# Fitting a nanobody to ribosomal protein uS10

How does a binder cover a surface that is oily and charged at once? This site on the small ribosomal subunit protein uS10, from Mycoplasmopsis pulmonis, mixes hydrophobic side chains with lysines and acidic residues across strands and loops. Burying the oily parts pays, but burying a charge without a partner costs.

Target: MKKEKLAMKFKSFDHKLVDDAVKKVLILASKEKIDYSGPIPLPTKREIFTILRSVHVNKKSREQFERRTYKRFIVFNNPGPKFVEILKRTEMPAGVEVEFKVK

Starting nanobody: QVQLVESGGGLVQAGGSLRLSCAASRSMSSIVLIGWYRQAPGKQRELVADILIDGRKKYADSVKGRFTIARDNAKNTAYLQMNSLKPEDTAVYYCNAIRSLGGLEELWGQGTQVTVSS

Predicted starting complex, target first:
Amino acid sequence: MKKEKLAMKFKSFDHKLVDDAVKKVLILASKEKIDYSGPIPLPTKREIFTILRSVHVNKKSREQFERRTYKRFIVFNNPGPKFVEILKRTEMPAGVEVEFKVK
Amino acid sequence: QVQLVESGGGLVQAGGSLRLSCAASRSMSSIVLIGWYRQAPGKQRELVADILIDGRKKYADSVKGRFTIARDNAKNTAYLQMNSLKPEDTAVYYCNAIRSLGGLEELWGQGTQVTVSS
């Protein structure tokens, strides 16, 4: 099994944070002249939480909260070990989760 | 586990055409990138073409204008149409995909031989 690519997946509850993290990584890729595919948005995860008001519950007294998880995906082609190490030591914004697949 | 099943390879005369297929055993909706690599004897494996889930395509310079990649999510299959084949295209072609369902997973097909005679 031989690796010719590095895949990255970014997740955050804040779309500005996830897009900023993607921009940061792409700037690094441009500086290192790394070819890439993407970035693409993956389907946004939506979670709805419903609570009932404690006093005299009725349909119009309900409160709903929505949480969205924004996701982005990038693949780097033939990144080389230098670029992989640069990415590993790069600090991502708080609240952004990043997953790598190498090989 | 998700499997990739390749088909469509074979022997063809220079200038001819072949269409490779790569069928996924599970829904393509979780496959964010799918495409082909090829490896000729004595050479390193190289990217031929890939296609992202949103339809964006990438081709190796050596095949641009001759090869076309497509994905059909309803049939869980990717296709590589290879036209104007040259002897230099002779290689084993491997389907490759990246799946994102929970975590990231890379998948490889077993490979199919394409031989282009002069």

All structures and outcomes here come from prediction, and none from measurement. Residues are numbered sequentially along each chain, without an antibody numbering scheme. Each variant is compared with the parent sequence, the best design up to that point.

## D54N

Q: The binder's D54, in CDR2, rests against target I40. Would D54N make predicted binding worse or better?

A: Better, and D54N enters the parent sequence. N54 only grazes I40, and binder R56 loses its hydrogen bond to the target's P39 backbone, so the contacts don't explain the gain. A neutral amide may be easier to place beside an oily residue.

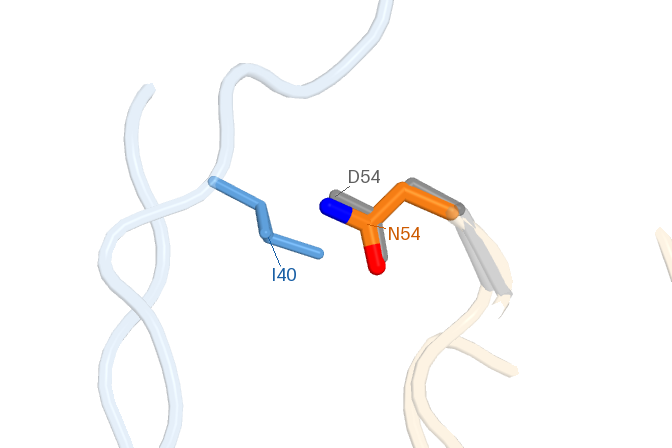
D54N beside target I40, with the old side chain gray, the new one orange and target residues blue. In every panel, a dashed line is a polar contact in that particular model; some don't hold up in repeat predictions, and the text doesn't count them.

## N54S/N96Y/L104R

Q: Binder N54 grazes target I40. In CDR3, N96 hydrogen-bonds to target K5, while L104 lies against target A7, K9, F73, E99 and K101. Does N54S/N96Y/L104R weaken the modelled interaction?

A: Yes, severely, and no reliable pose emerges. Arginine seems ill suited to a spot between lysines and a phenyl ring, but any of these substitutions could be responsible.

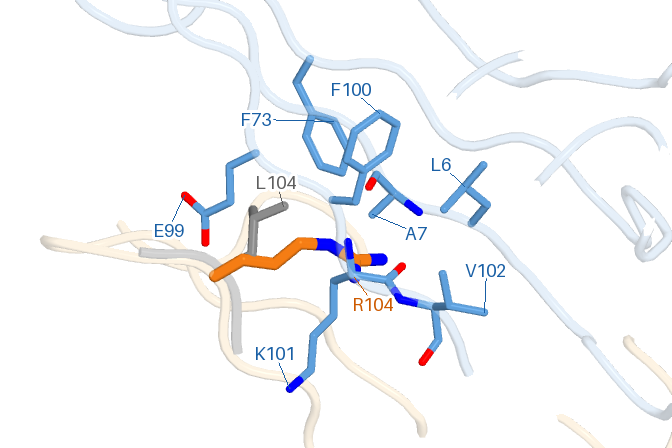
L104R laid onto the earlier design's pose, near target A7, F73, E99 and K101.

## L52E

Q: L52, in the binder's CDR2, covers target S37, I40 and F73. Might L52E make this a weaker binder in the prediction?

A: Yes, far weaker, with no dependable placement on the target. The likely cause is a carboxylate forced against hydrophobic side chains that cannot replace its water.

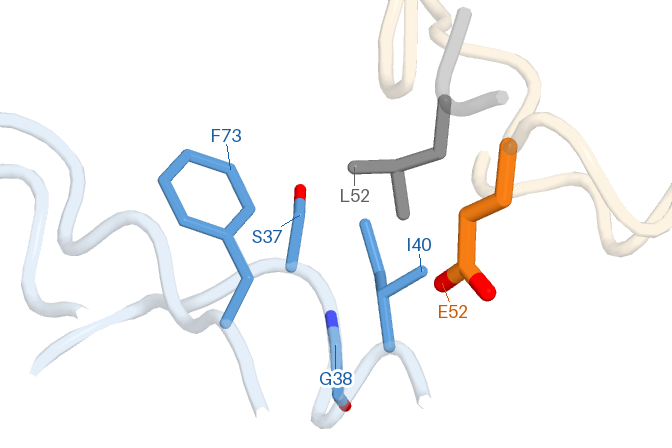
L52E with target S37, I40 and F73.

## S100D

Q: The binder's S100, in CDR3, hydrogen-bonds to target K9. Is the S100D variant predicted to outperform the parent sequence?

A: No, they perform alike, so the parent stays. D100 forms a salt bridge with K9, while binder L52 loses touch with target S37. An exposed ion pair may be worth little more than the hydrogen bond it replaces.

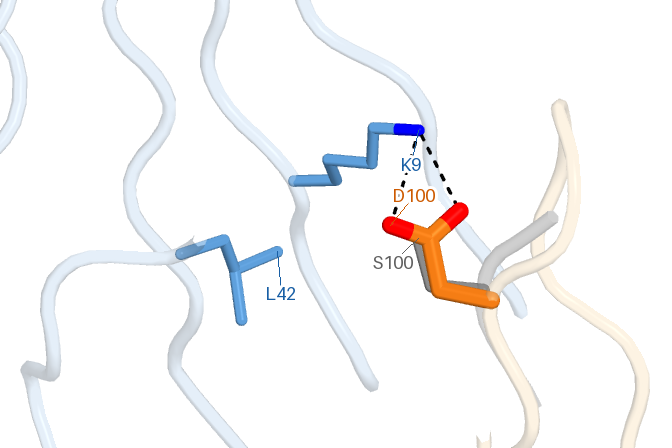
S100D with target K9 and L42.

## L33E/R56T/E106D

Q: Binder L33, in CDR1, sits on target V75. R56 in CDR2 brushes target G38, and E106 in CDR3 brushes target K5, K101 and K103. Would L33E/R56T/E106D worsen or improve computed binding?

A: Neither, and the parent is unchanged. E33 bridges to target K5 and K103 while touching F73 and V75. T56 has no steady partner, and D106 leans on K101 and K103. The new salt bridges may only repay the cost of putting charge beside oily residues, though the individual effects can't be separated.

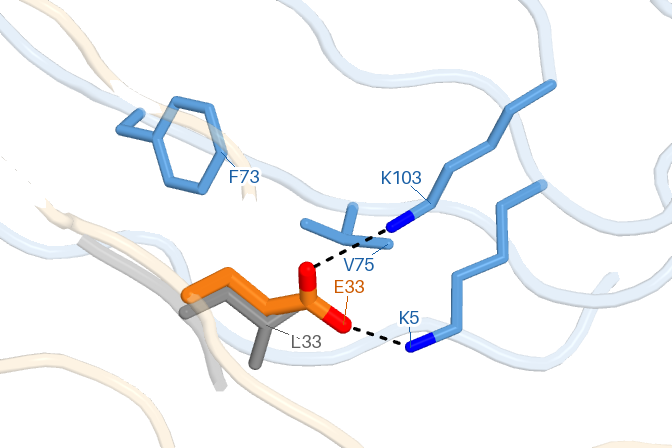
L33E among target K5, F73, V75 and K103.

## V32L/S100D/E106D

Q: The binder's V32, in CDR1, contacts target L42 and F73. S100 hydrogen-bonds to target K9, and E106 skims target K5, K101 and K103. Does V32L/S100D/E106D weaken the predicted interaction?

A: No, it tightens, and all three substitutions are carried forward. L32 keeps valine's partners, D100 pairs with K9, and D106 pairs with K103. Elsewhere, binder D50 gains a salt bridge to K5, Y37 moves from K5 to K103, and R45 releases target E4. Fuller hydrophobic packing and better placed acids may cooperate, but no single substitution can take the credit.

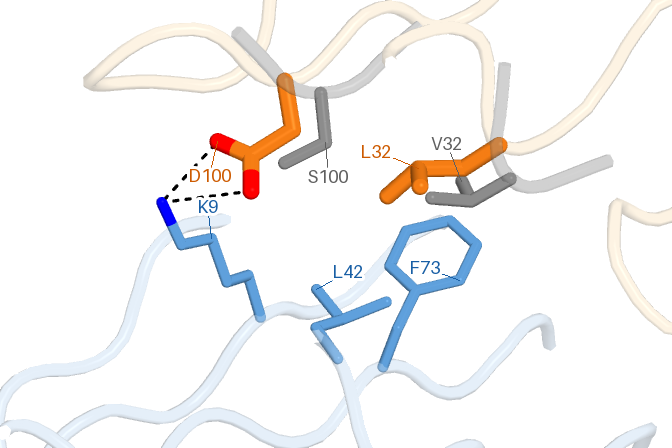
V32L and S100D with target K9, L42 and F73.

## L32W

Q: Binder L32 lies on target L42 and F73. Is L32W expected to give a weaker binder?

A: Yes, much weaker. W32 keeps both contacts and reaches target P43, but the binder loses D50's bridge to target K5 and Y37's contact with target K103. The indole is probably too bulky and disturbs the fit elsewhere.

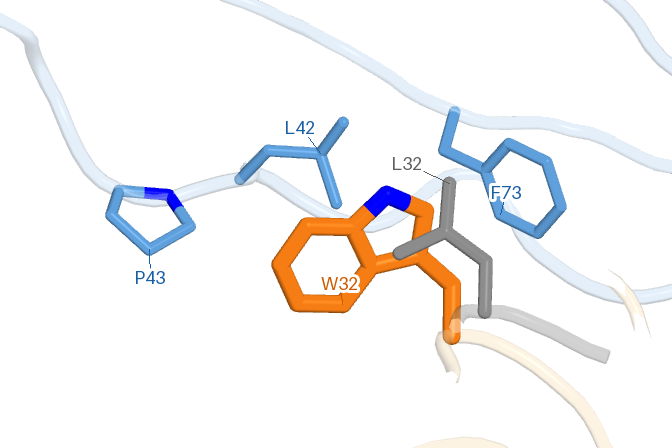
L32W against target L42, P43 and F73.

## L52M

Q: Binder L52 touches target S37, I40 and F73. Does the L52M variant outperform the parent sequence in the model?

A: No, they are about level, and leucine stays. M52 keeps those partners and adds target V75, while binder I53 leaves I40. Together with L52E, this suggests that the position needs hydrophobic character more than an exact shape.

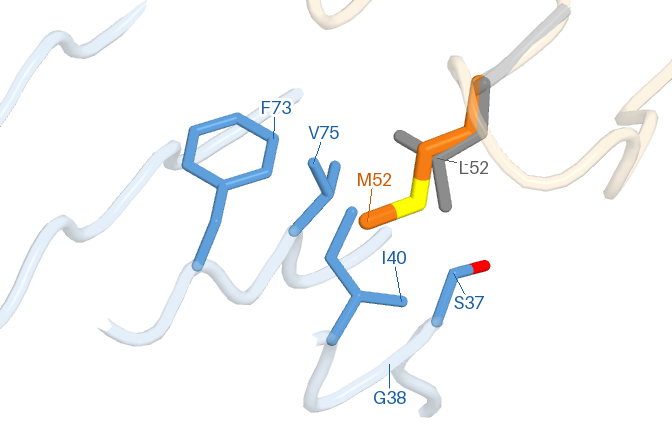
L52M with target S37, I40, F73 and V75.

## D100E/G103R/L104Y

Q: In the binder's CDR3, D100 pairs with target K9, and G103 skims target K9 and E99. L104 contacts target K9, F73, E99 and K101, with a backbone hydrogen bond to E99. Would D100E/G103R/L104Y make predicted binding worse or better?

A: Far worse. The pose shifts: E100 still pairs with K9, R103 finds no stable partner, and Y104 touches target A7, F73 and K101 but loses the backbone bond. Tyrosine may not fit leucine's place, although its effect isn't isolated.

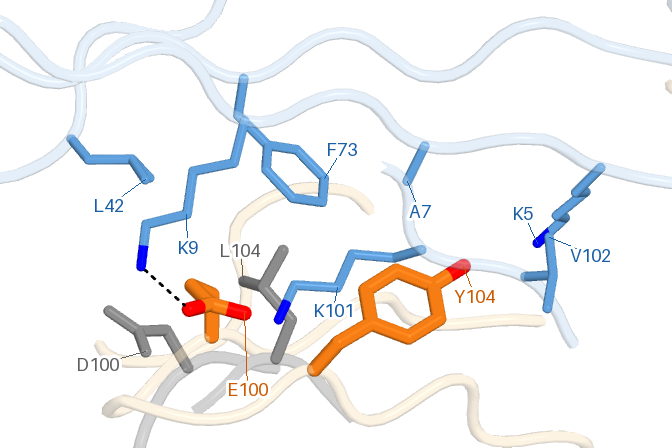
L104Y and D100E near target K9, F73 and K101, with the old binder laid onto the new pose.

## R56T

Q: Binder R56 only brushes target Y36, S37 and G38. Does R56T weaken the computed interaction?

A: No, it strengthens it, and T56 joins the parent sequence. Threonine merely grazes S37, so no new contact explains the gain. Shedding a flexible positive side chain may help against a lysine-rich target. In L33E/R56T/E106D, the other substitutions or the different parent could have hidden that benefit.

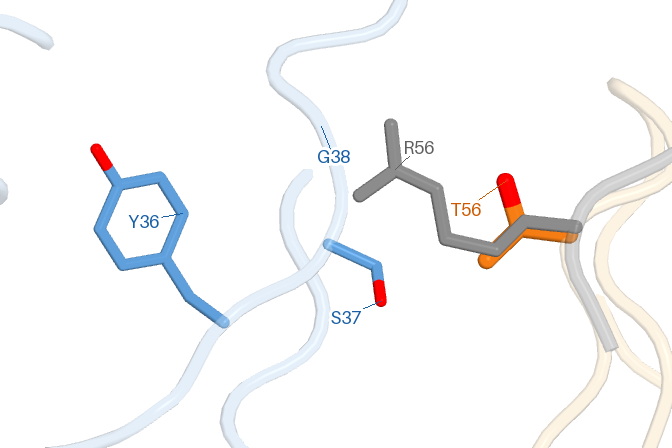
R56T beside target Y36, S37 and G38.

## G103S

Q: The binder's G103 lies just within reach of target K9 and E99. Might G103S make a weaker binder in the prediction?

A: Not weaker, just equivalent, so glycine stays. S103 remains at the fringe, and binder G102 gains a backbone hydrogen bond to K9. There seems to be room for a small side chain, but little for it to do.

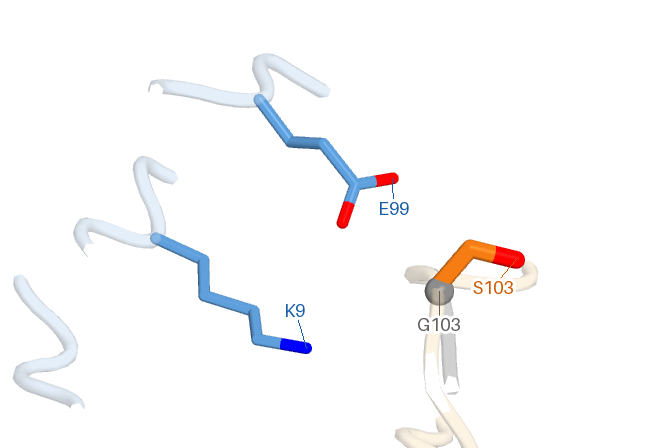
G103S near target K9 and E99.

## K58R

Q: Binder K58, in CDR2, forms a salt bridge with target D35. Is the K58R variant predicted to outperform the parent sequence?

A: No, it underperforms badly. R58 trades D35 for target S37 and a hydrogen bond to the Y36 backbone. The pose shifts, breaking binder D50's bridge to target K5. The charge is unchanged, so lysine's reach and compact tip probably matter.

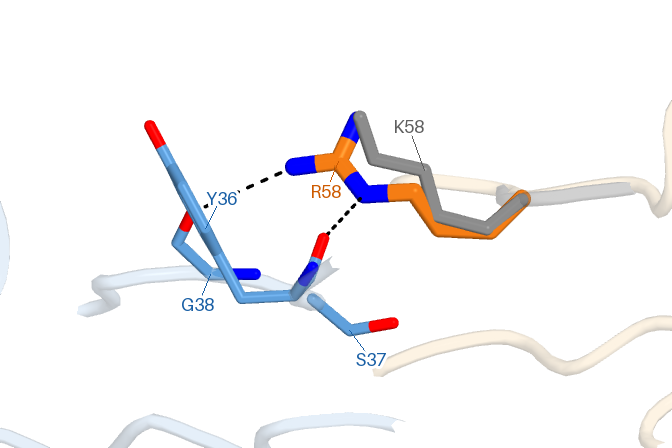
K58R near target Y36, S37 and G38, with the old binder laid onto the new pose.

## L32V/D100S/D106E

Q: Binder L32 covers target L42 and F73, while D100 and D106 pair with target K9 and K103. Would L32V/D100S/D106E, which restores the starting residues, worsen or improve modelled binding?

A: It worsens it. V32 keeps the same partners, S100 returns to a hydrogen bond, and E106 bridges to target K5, which binder D50 releases. This supports the earlier trio as a set, without showing which member matters most.

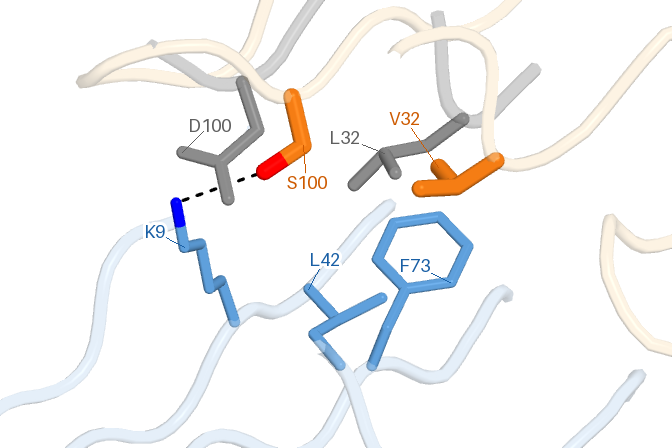
L32V and D100S with target K9, L42 and F73.

## A97E

Q: The binder's A97, in CDR3, has no lasting contact with the target. Does A97E weaken the predicted interaction?

A: No, it is essentially unaffected, and alanine stays. E97 finds no partner either, though binder D100 gains a bridge to target K71 and L104 leaves target F73. Extra negative charge seems to offer little when it meets no lysine.

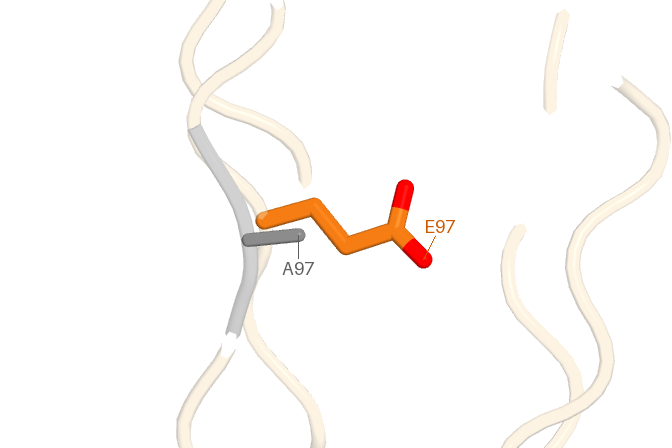
A97E, with no target residue close enough to draw.

## K58R/D100N/D106F

Q: Binder K58, D100 and D106 form salt bridges with target D35, K9 and K103, respectively. Is K58R/D100N/D106F expected to give a weaker binder?

A: Yes, far weaker, and the model settles on no convincing pose. K58R is already very damaging alone, so the cost of removing the acids can't be read from this variant.

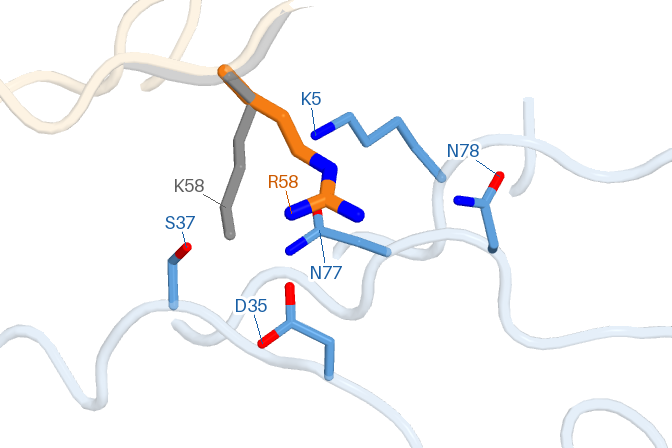
K58R laid onto the earlier design's pose, near target D35, S37 and N77.

## N54F

Q: Binder N54 now rests against target I40. Does the N54F variant outperform the parent sequence in the prediction?

A: No, it falls far behind. F54 only skims target I40 and P41, the pose shifts, and binder D50 loses target K5. Despite the oily neighbor, this spot apparently cannot seat a large ring.

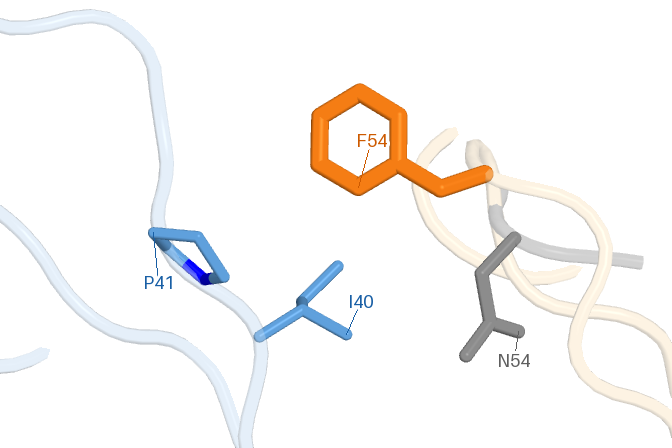
N54F beside target I40 and P41.

## D100E

Q: Binder D100 lies against target K9 and pairs with its charge. Would D100E make computed binding worse or better?

A: Neither, so aspartate stays. E100 keeps K9, touches target L42 and adds a bridge to target K71. Its greater flexibility may offset those gains. Since D100E is harmless here, the loss with D100E/G103R/L104Y more likely comes from the other substitutions.

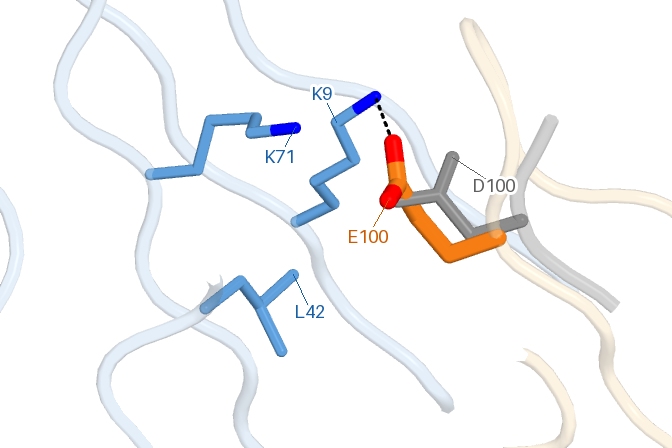
D100E with target K9, L42 and K71.

## I98V

Q: The binder's I98, in CDR3, leans on target K103. Does I98V weaken the predicted interaction?

A: Yes, it does, and isoleucine stays. V98 touches target A7 instead of K103. Losing a methyl group probably leaves it too short to pack against the lysine's hydrocarbon stem.

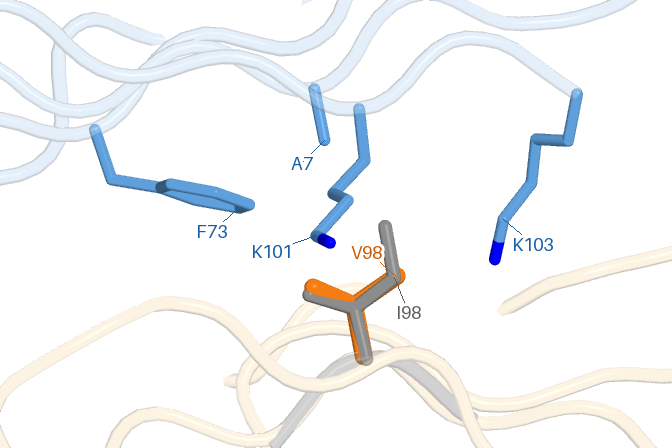
I98V among target A7, F73, K101 and K103.

## The resulting design

The best design carries V32L/D54N/R56T/S100D/E106D. It is predicted to bind far better than the starting nanobody, with a confidently modelled interface.

Final sequence: QVQLVESGGGLVQAGGSLRLSCAASRSMSSILLIGWYRQAPGKQRELVADILINGTKKYADSVKGRFTIARDNAKNTAYLQMNSLKPEDTAVYYCNAIRDLGGLEDLWGQGTQVTVSS

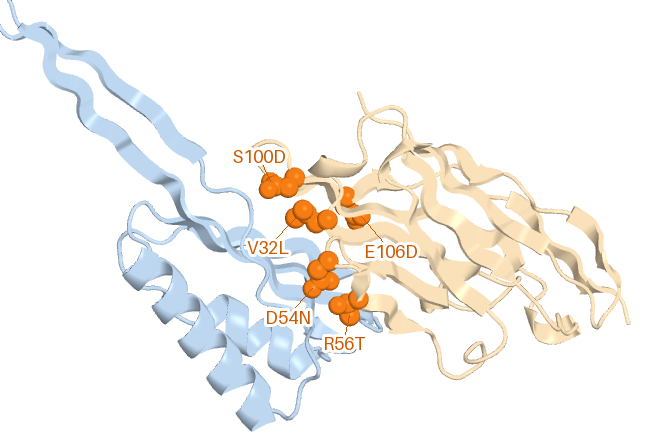
The whole final complex, with the target pale blue, the binder pale orange and side chains that differ from the start as orange spheres.

## What this target wants

The predictions favor medium-sized hydrophobic side chains over target I40, L42, F73 and V75. The binder supplies L32, L33, L52 and L104, with methionine an acceptable alternative at 52. Isoleucine at binder position 98 does better than valine against target K103.

Around that patch, they favor charges with specific partners: binder D50 with target K5, D100 or E100 with K9, D106 with K103, and K58 with D35. At the edge, modest neutral residues suit the binder, namely N54 and T56.

The models argue against large rings at binder positions 32 and 54, an acid at 52 and arginine at 58. Replacing L104 also looks risky, though it is only tested alongside other substitutions. An added contact is no promise of better predicted binding, especially when it comes at the expense of the surrounding fit.